Variants of a minibinder against universal stress protein UspA

The target is UspA, a universal stress protein from Alphaproteobacteria; the sequence used may be one domain of it.

Target sequence: MYHHILISTDGSETAAKGLDHGLTLAKTLGAKVTIVTVTEAFPIYAAAAGGAWVAPIEVSGGFEESQKELADGILRTAKEAADKIGVVAEVLHIPNAQPAEAIVETAKVRDCSLICMSSHGRRGLGRLLLGSQTAEVLAHSPVPVLVVR

Starting minibinder, 70 residues: SVKLMKFEDLSEELQEEFRFLRKWLKERGVAAYMVKEEDGKTYVVIFDKYGNIEVRVYDENGNLIAVMYQ

In silico complex, binder last:
Amino acid sequence: MYHHILISTDGSETAAKGLDHGLTLAKTLGAKVTIVTVTEAFPIYAAAAGGAWVAPIEVSGGFEESQKELADGILRTAKEAADKIGVVAEVLHIPNAQPAEAIVETAKVRDCSLICMSSHGRRGLGRLLLGSQTAEVLAHSPVPVLVVR
Amino acid sequence: SVKLMKFEDLSEELQEEFRFLRKWLKERGVAAYMVKEEDGKTYVVIFDKYGNIEVRVYDENGNLIAVMYQ
């Protein structure tokens, strides 16, 4: 049914539940897993909103290192979870990217057959009842998207 | 205008997929949504933790054209 499952996580408690369910589904199906976390680019435009457009280069370099450290921790925890249940999982950090675009592109490049993610969304079918990132994945995904609550 | 469909009206692939997920999710007590496109239609499938399923079918213009409850 699904031979390669892409699981997105941001390291939150909500994402941890979705990760657990996605890994268990992969174990049941004997599927490969790619676990992806995306960190966004430094918000240069937000820093300039106060009437000063200067963004120190040193701040952007430190930001990237701190985002890498965060992502490494998230992926280490996720890899440990996969190892505990005996699922072979690739872990992947995508830096400086828009999360929904990165998730969809990764599914294409890795030839994934399912995207699994969690959402703390209200029940319903309207765009207002889903998180904006989840809604964007659903709108552009080349494969089925399973959203766990 | 919105048709009440039966599970048997789904394609064989969709029947197999939704039957598997329904059972798997019910066994774990998990609620979930699935969105899948097939043949120009969008299927929104809602699984509750008790094994109840709702399928909503949308055409390529986003109009709801069918529903199923089980």
């Amino acid at each position: 049914m699904y031979h390669h499952i892409l699981i997105s996580t941001d390291g939150s408690e909500t994402a941890a539940k979705g990760l657990d369910h996605g890994l268990t589904l992969a174990k049941t199906l004997g599927a490969k897993v790619t676990i992806v976390t995306v960190t966004e680019a430094f918000p240069i435009y937000a820093a300039a909103a106060g009437g000063a457009w200067v963004a120190p280069i040193e701040v952007s370099g430190g930001f990237e290192e701190s985002q890498k450290e965060l992502a490494d921790g998230i992926l280490r925890t996720a890899k440990e979870a996969a190892d505990k249940i005996g699922v072979v999982a690739e872990v992947l950090h995508i830096p400086n990217a828009q999360p929904a675009e990165a998730i969809v592109e990764t599914a294409k490049v890795r030839d994934c057959s399912l995207i699994c993610m969690s959402s703390h969304g209200r029940r319903g079918l309207g765009r207002l009842l889903l998180g904006s990132q989840t809604a964007e994945v659903l709108a552009h995904s080349p494969v089925p998207v399973l959203v766990v609550r | 205008s919105v048709k009440l469909m039966k599970f048997e009206d789904l394609s064989e692939e969709l029947q197999e997929e939704f039957r598997f997920l329904r059972k798997w999710l019910k066994e774990r007590g998990v609620a979930a949504y699935m969105v899948k496109e097939e043949d120009g239609k969008t299927y929104v499938v809602i699984f509750d933790k008790y094994g109840n399923i709702e399928v909503r079918v949308y055409d390529e213009n986003g109009n709801l054209i069918a529903v199923m409850y089980q």

The target's site includes a helical face from D20 to L29, the neighbouring M1 and Y2, and a strand from V145 to V148 flanked by P144 and R149. Target L128, L130, L138 and A139 also line it. The starting binder meets the helical face and chain start with E17, F20, W24 and R28 of its first helix, while its residues 31 to 36 run along the target strand, pairing through backbone hydrogen bonds. All structures and effects here are predicted, and none comes from measurement.

The first mutant, F20H, gives a large predicted loss against the starting design. Binder F20 sits among target M1, L25, T28 and L29, and with histidine there the binder cannot be placed reliably. A smaller, more polar ring probably suits this mostly nonpolar patch poorly.

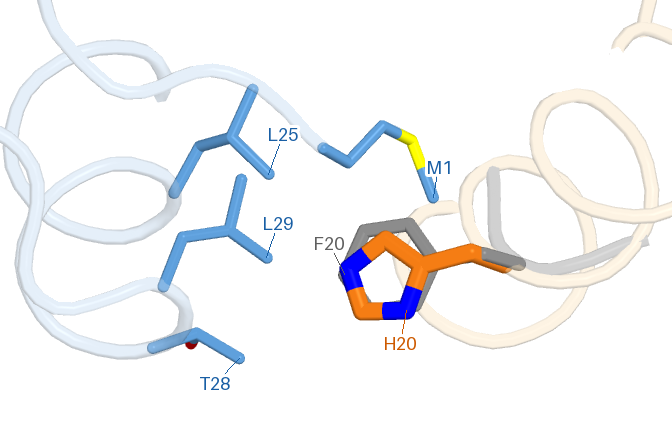
F20H is laid onto the earlier design's pose beside target M1, L25, T28 and L29, with the old side chain gray, the new one orange and target residues blue. The close-ups each come from a single predicted structure, whose polar contacts are dashed; the text goes by what most predictions agree on, which may be fewer bonds.

Combining F20Y and M34F is predicted to destabilize the complex greatly. No dependable binding arrangement emerges. Tyrosine would bring a hydroxyl into the nonpolar patch, while phenylalanine replaces a methionine lying against target P144 and L146. This mutant alone cannot separate their effects.

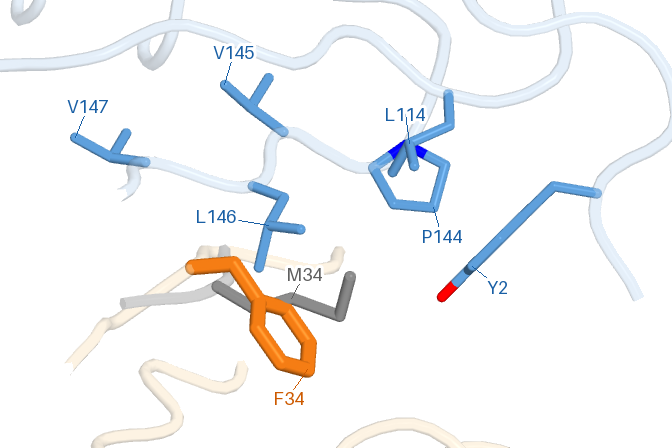
M34F is overlaid on the earlier pose near target Y2, P144 and L146.

With W24K and R56L, the design is expected to be a much weaker binder. Binder W24 covers target H21, T24 and L25 and hydrogen-bonds to T28, whereas R56, in the binder's third strand, has no lasting target contact. The mutant's placement is uncertain. Trading a broad ring for a charged chain is the likelier cause, though R56L could affect the fold.

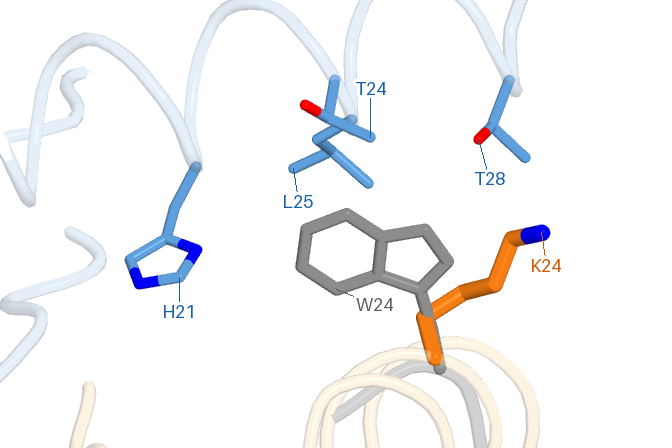
W24K is overlaid on the earlier pose with target H21, T24, L25 and T28.

E37K, in the binder's first strand, brings a large predicted gain. The glutamate has no consistent partner, but lysine hydrogen-bonds to the backbone of target A139, and binder Y33 picks up target L125. Lysine can donate to a backbone carbonyl as glutamate cannot, which may secure this end of the strand. This mutant becomes the working design.

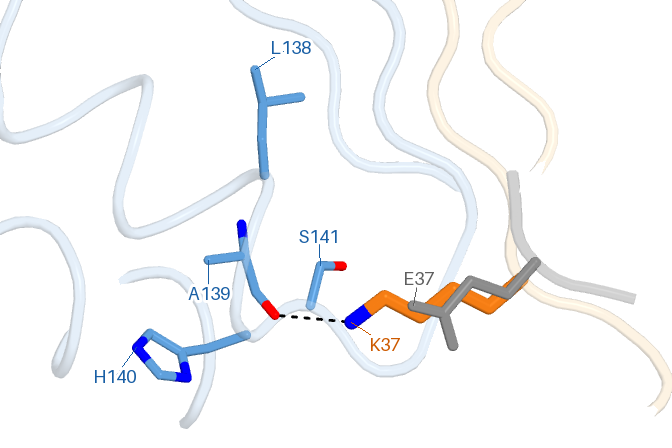
E37K is shown beside target L138, A139, H140 and S141.

On that background, F20S produces a large predicted loss. The model no longer settles on a binding position. Serine is small and polar, and presumably cannot fill the space among target M1, L25, T28 and L29.

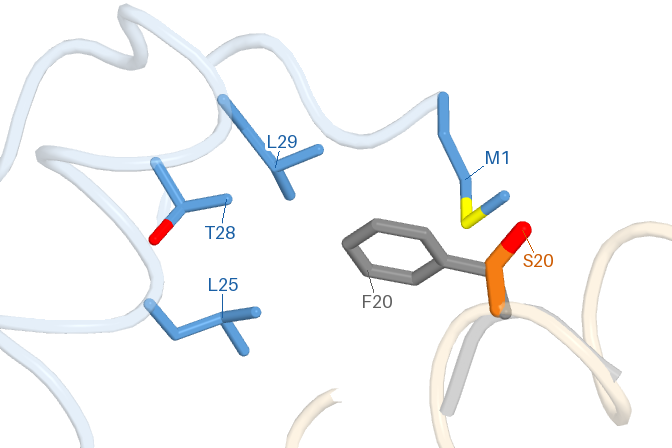
F20S is overlaid on the earlier pose among target M1, L25, T28 and L29.

The paired changes Y33R and M34W are predicted to be strongly destabilizing. Binder Y33 touches target L125 and pairs with the backbone of V147, while binder M34 rests on target P144 and L146. The mutant has no trustworthy pose, so charge near a leucine and excess bulk at position 34 remain only possible explanations.

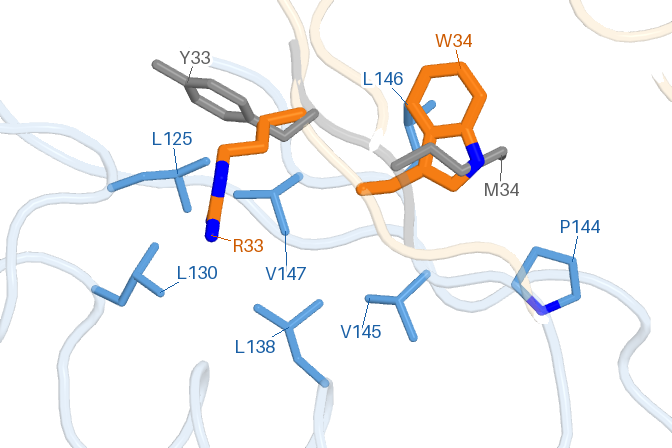
Y33R and M34W are overlaid on the earlier pose near target L125, L130 and P144 to V147.

Y33W is expected to make a weaker binder than the working design. The backbone bond to target V147 survives, but the side chain touches target L130 in place of L125. The larger ring may fit this loop less well, although the exchange of contacts does not clearly explain the loss.

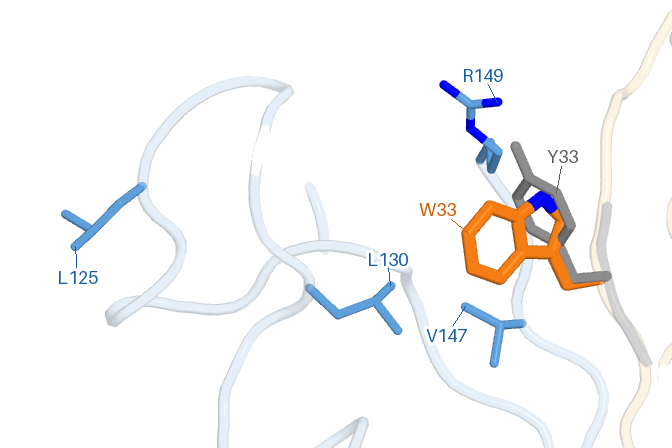
Y33W appears with target L125, L130, V147 and R149.

F20Q together with R28K leads to a large predicted loss. Glutamine keeps contact with target M1 but gives up L25, T28 and L29. Binder R28 only grazes target T24 in the working design, and lysine finds no stable partner, so the lost nonpolar packing at position 20 probably matters more.

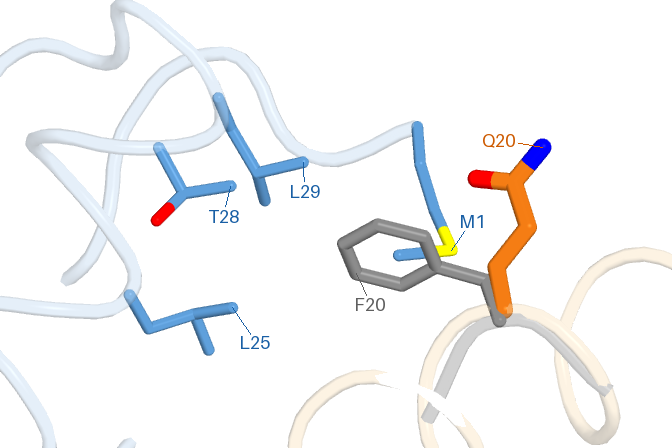
F20Q appears with target M1, L25, T28 and L29.

M34F on its own is predicted to stabilize the complex. The ring retains target P144 and L146 and also reaches Y2 and V145, apparently bridging the target's strand and chain start. Binder A31 gains contact with target R149, while binder L21 and Y33 lose target Y2 and L125, respectively. The change joins E37K in the working design. It also points to F20Y as the problem in the earlier pair, though that mutant lacked K37.

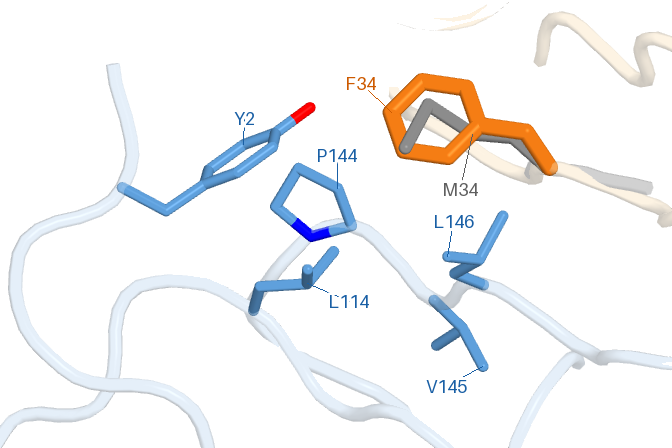
M34F is shown with target Y2, L114, P144, V145 and L146.

W24F leaves predicted binding about unchanged. Phenylalanine still lies against target T24 and L25, but loses the H21 contact and the hydrogen bond to T28. The smaller ring seems to supply the packing that matters. The working design keeps W24.

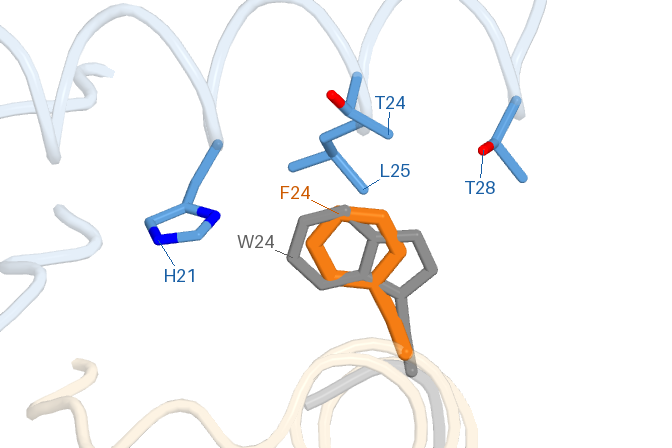
W24F is shown with target H21, T24, L25 and T28.

Making both A32I and Y33I is predicted to destabilize the complex severely. Binder A32 only brushes the target strand, whereas isoleucine presses against target L146, V147 and V148. Binder I33 keeps the backbone bond to target V147 but not the packing against it, and binder A31 and F34 lose packing with target R149 and V145, respectively. Added bulk at position 32 may disturb how the strands meet.

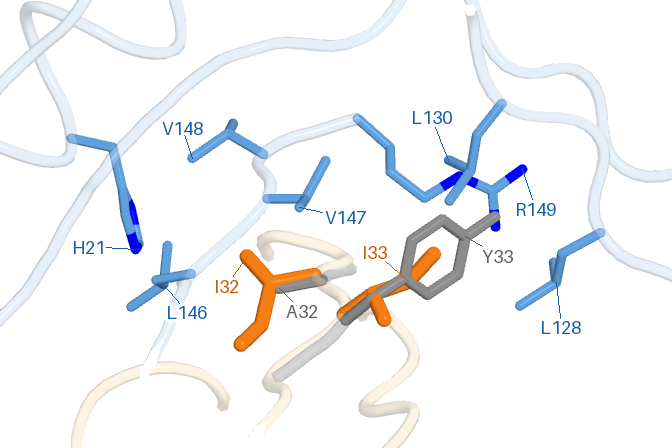
A32I and Y33I appear with target H21, L128, L130 and L146 to R149.

The V35L mutant is expected to be a far weaker binder. Like valine, leucine touches target L138 and pairs with the backbone of V145, but the binder shifts. Its F20, Y33 and F34 lose target T28, L128 and V145, respectively. Compact, strand-favoring valine probably seats the whole interface better.

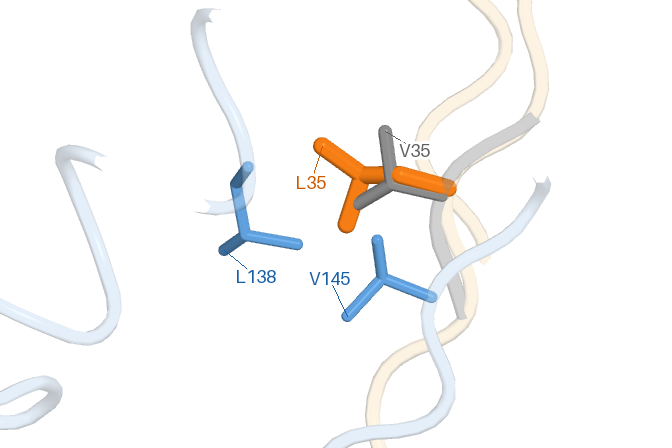
V35L is shown beside target L138 and V145.

Pairing W24F with Y33I yields a predicted gain. Binder F24 again lies against target T24 and L25, and binder R28 gains contact with target H21. Binder I33 keeps target L128 and the backbone bond to V147, while shedding tyrosine's other contacts. Since W24F alone is about neutral, Y33I likely helps, at least alongside F24, perhaps because isoleucine favors a strand. This also implicates A32I in the earlier loss. Both changes enter the working design.

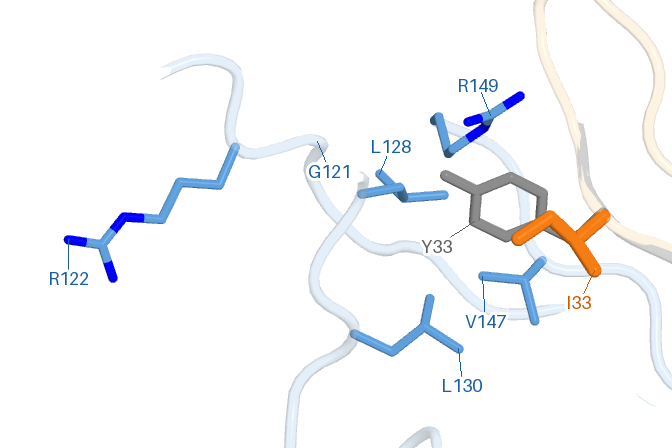
Y33I appears with target L128, L130, V147 and R149.

F34T causes a large predicted loss. Threonine hydrogen-bonds to the backbone of target V145 and still touches L146, but no longer reaches Y2 or P144. Neither that bond nor a new contact between binder I33 and target R149 appears to make up for the ring's nonpolar coverage.

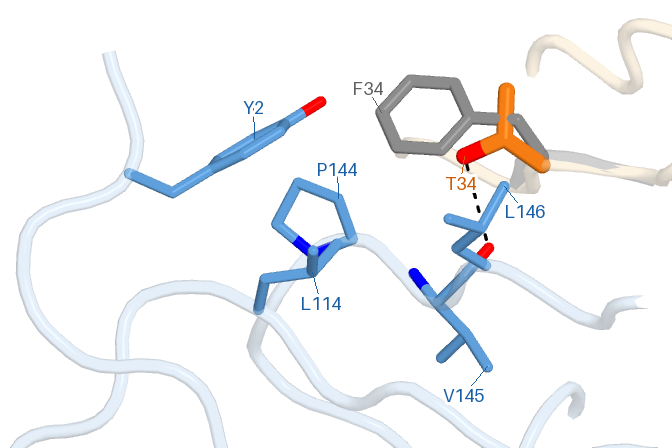
F34T is shown with target Y2, L114, P144, V145 and L146.

A32Y is predicted to destabilize the complex greatly. Where alanine makes only slight contact, tyrosine meets target H21, L146 and V148 and hydrogen-bonds to H21. Meanwhile, binder F20 loses target T28. As with isoleucine, a larger residue here seems to gain local contacts at the expense of the surrounding fit.

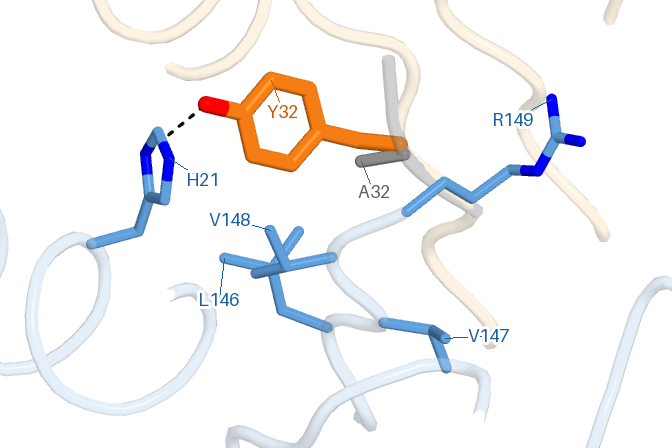
A32Y appears with target H21 and L146 to R149.

With R28Q, predicted binding stays much the same. In the working design, arginine forms a salt bridge with target D20, touches T24, and both contacts and hydrogen-bonds to H21. Glutamine keeps only the H21 interactions, suggesting that the salt bridge adds little. R28 is retained.

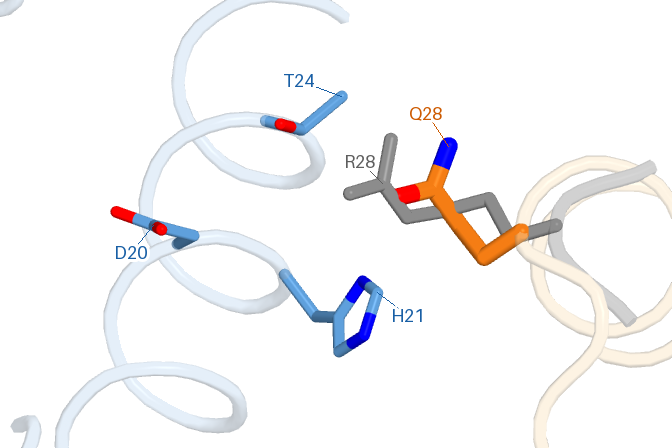
R28Q is shown beside target D20, H21 and T24.

The best design overall carries W24F, Y33I, M34F and E37K. Its interface is modelled with confidence, and it is expected to be a much stronger binder than the start.

Final sequence: SVKLMKFEDLSEELQEEFRFLRKFLKERGVAAIFVKKEDGKTYVVIFDKYGNIEVRVYDENGNLIAVMYQ

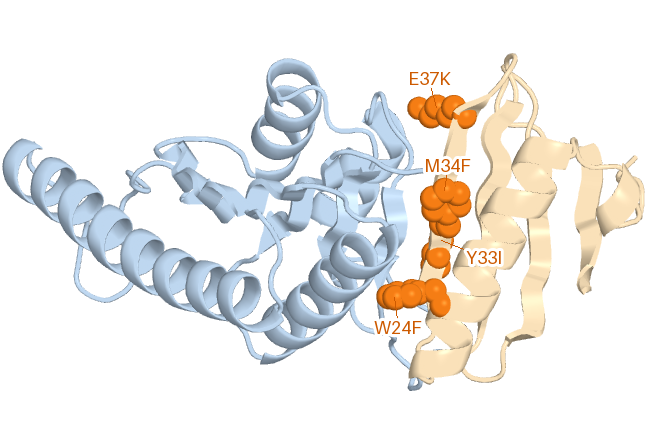
The whole final complex is shown with the target pale blue, the binder pale orange and side chains that differ from the start as orange spheres.

The predictions favor a binder that pairs a strand with the target's backbone and lays nonpolar rings against its helix. On the binder's helix, that means phenylalanine at 20, facing target M1, L25, T28 and L29, and an aromatic residue at 24. Position 28 accepts arginine or glutamine, both able to hydrogen-bond to target H21. Binder E17 contacts target M1 and Y2, but its importance is untested.

Along the pairing segment, binder A31, I33 and V35 bond to the backbone of target R149, V147 and V145. The favored side chains are a small alanine at 32, isoleucine at 33 alongside F24, phenylalanine at 34, valine at 35, and lysine at 37 to reach target A139. The predictions argue against polar replacements at 20, bulk at 32, tryptophan at 33, threonine at 34 and leucine at 35, even where they add a local contact or hydrogen bond.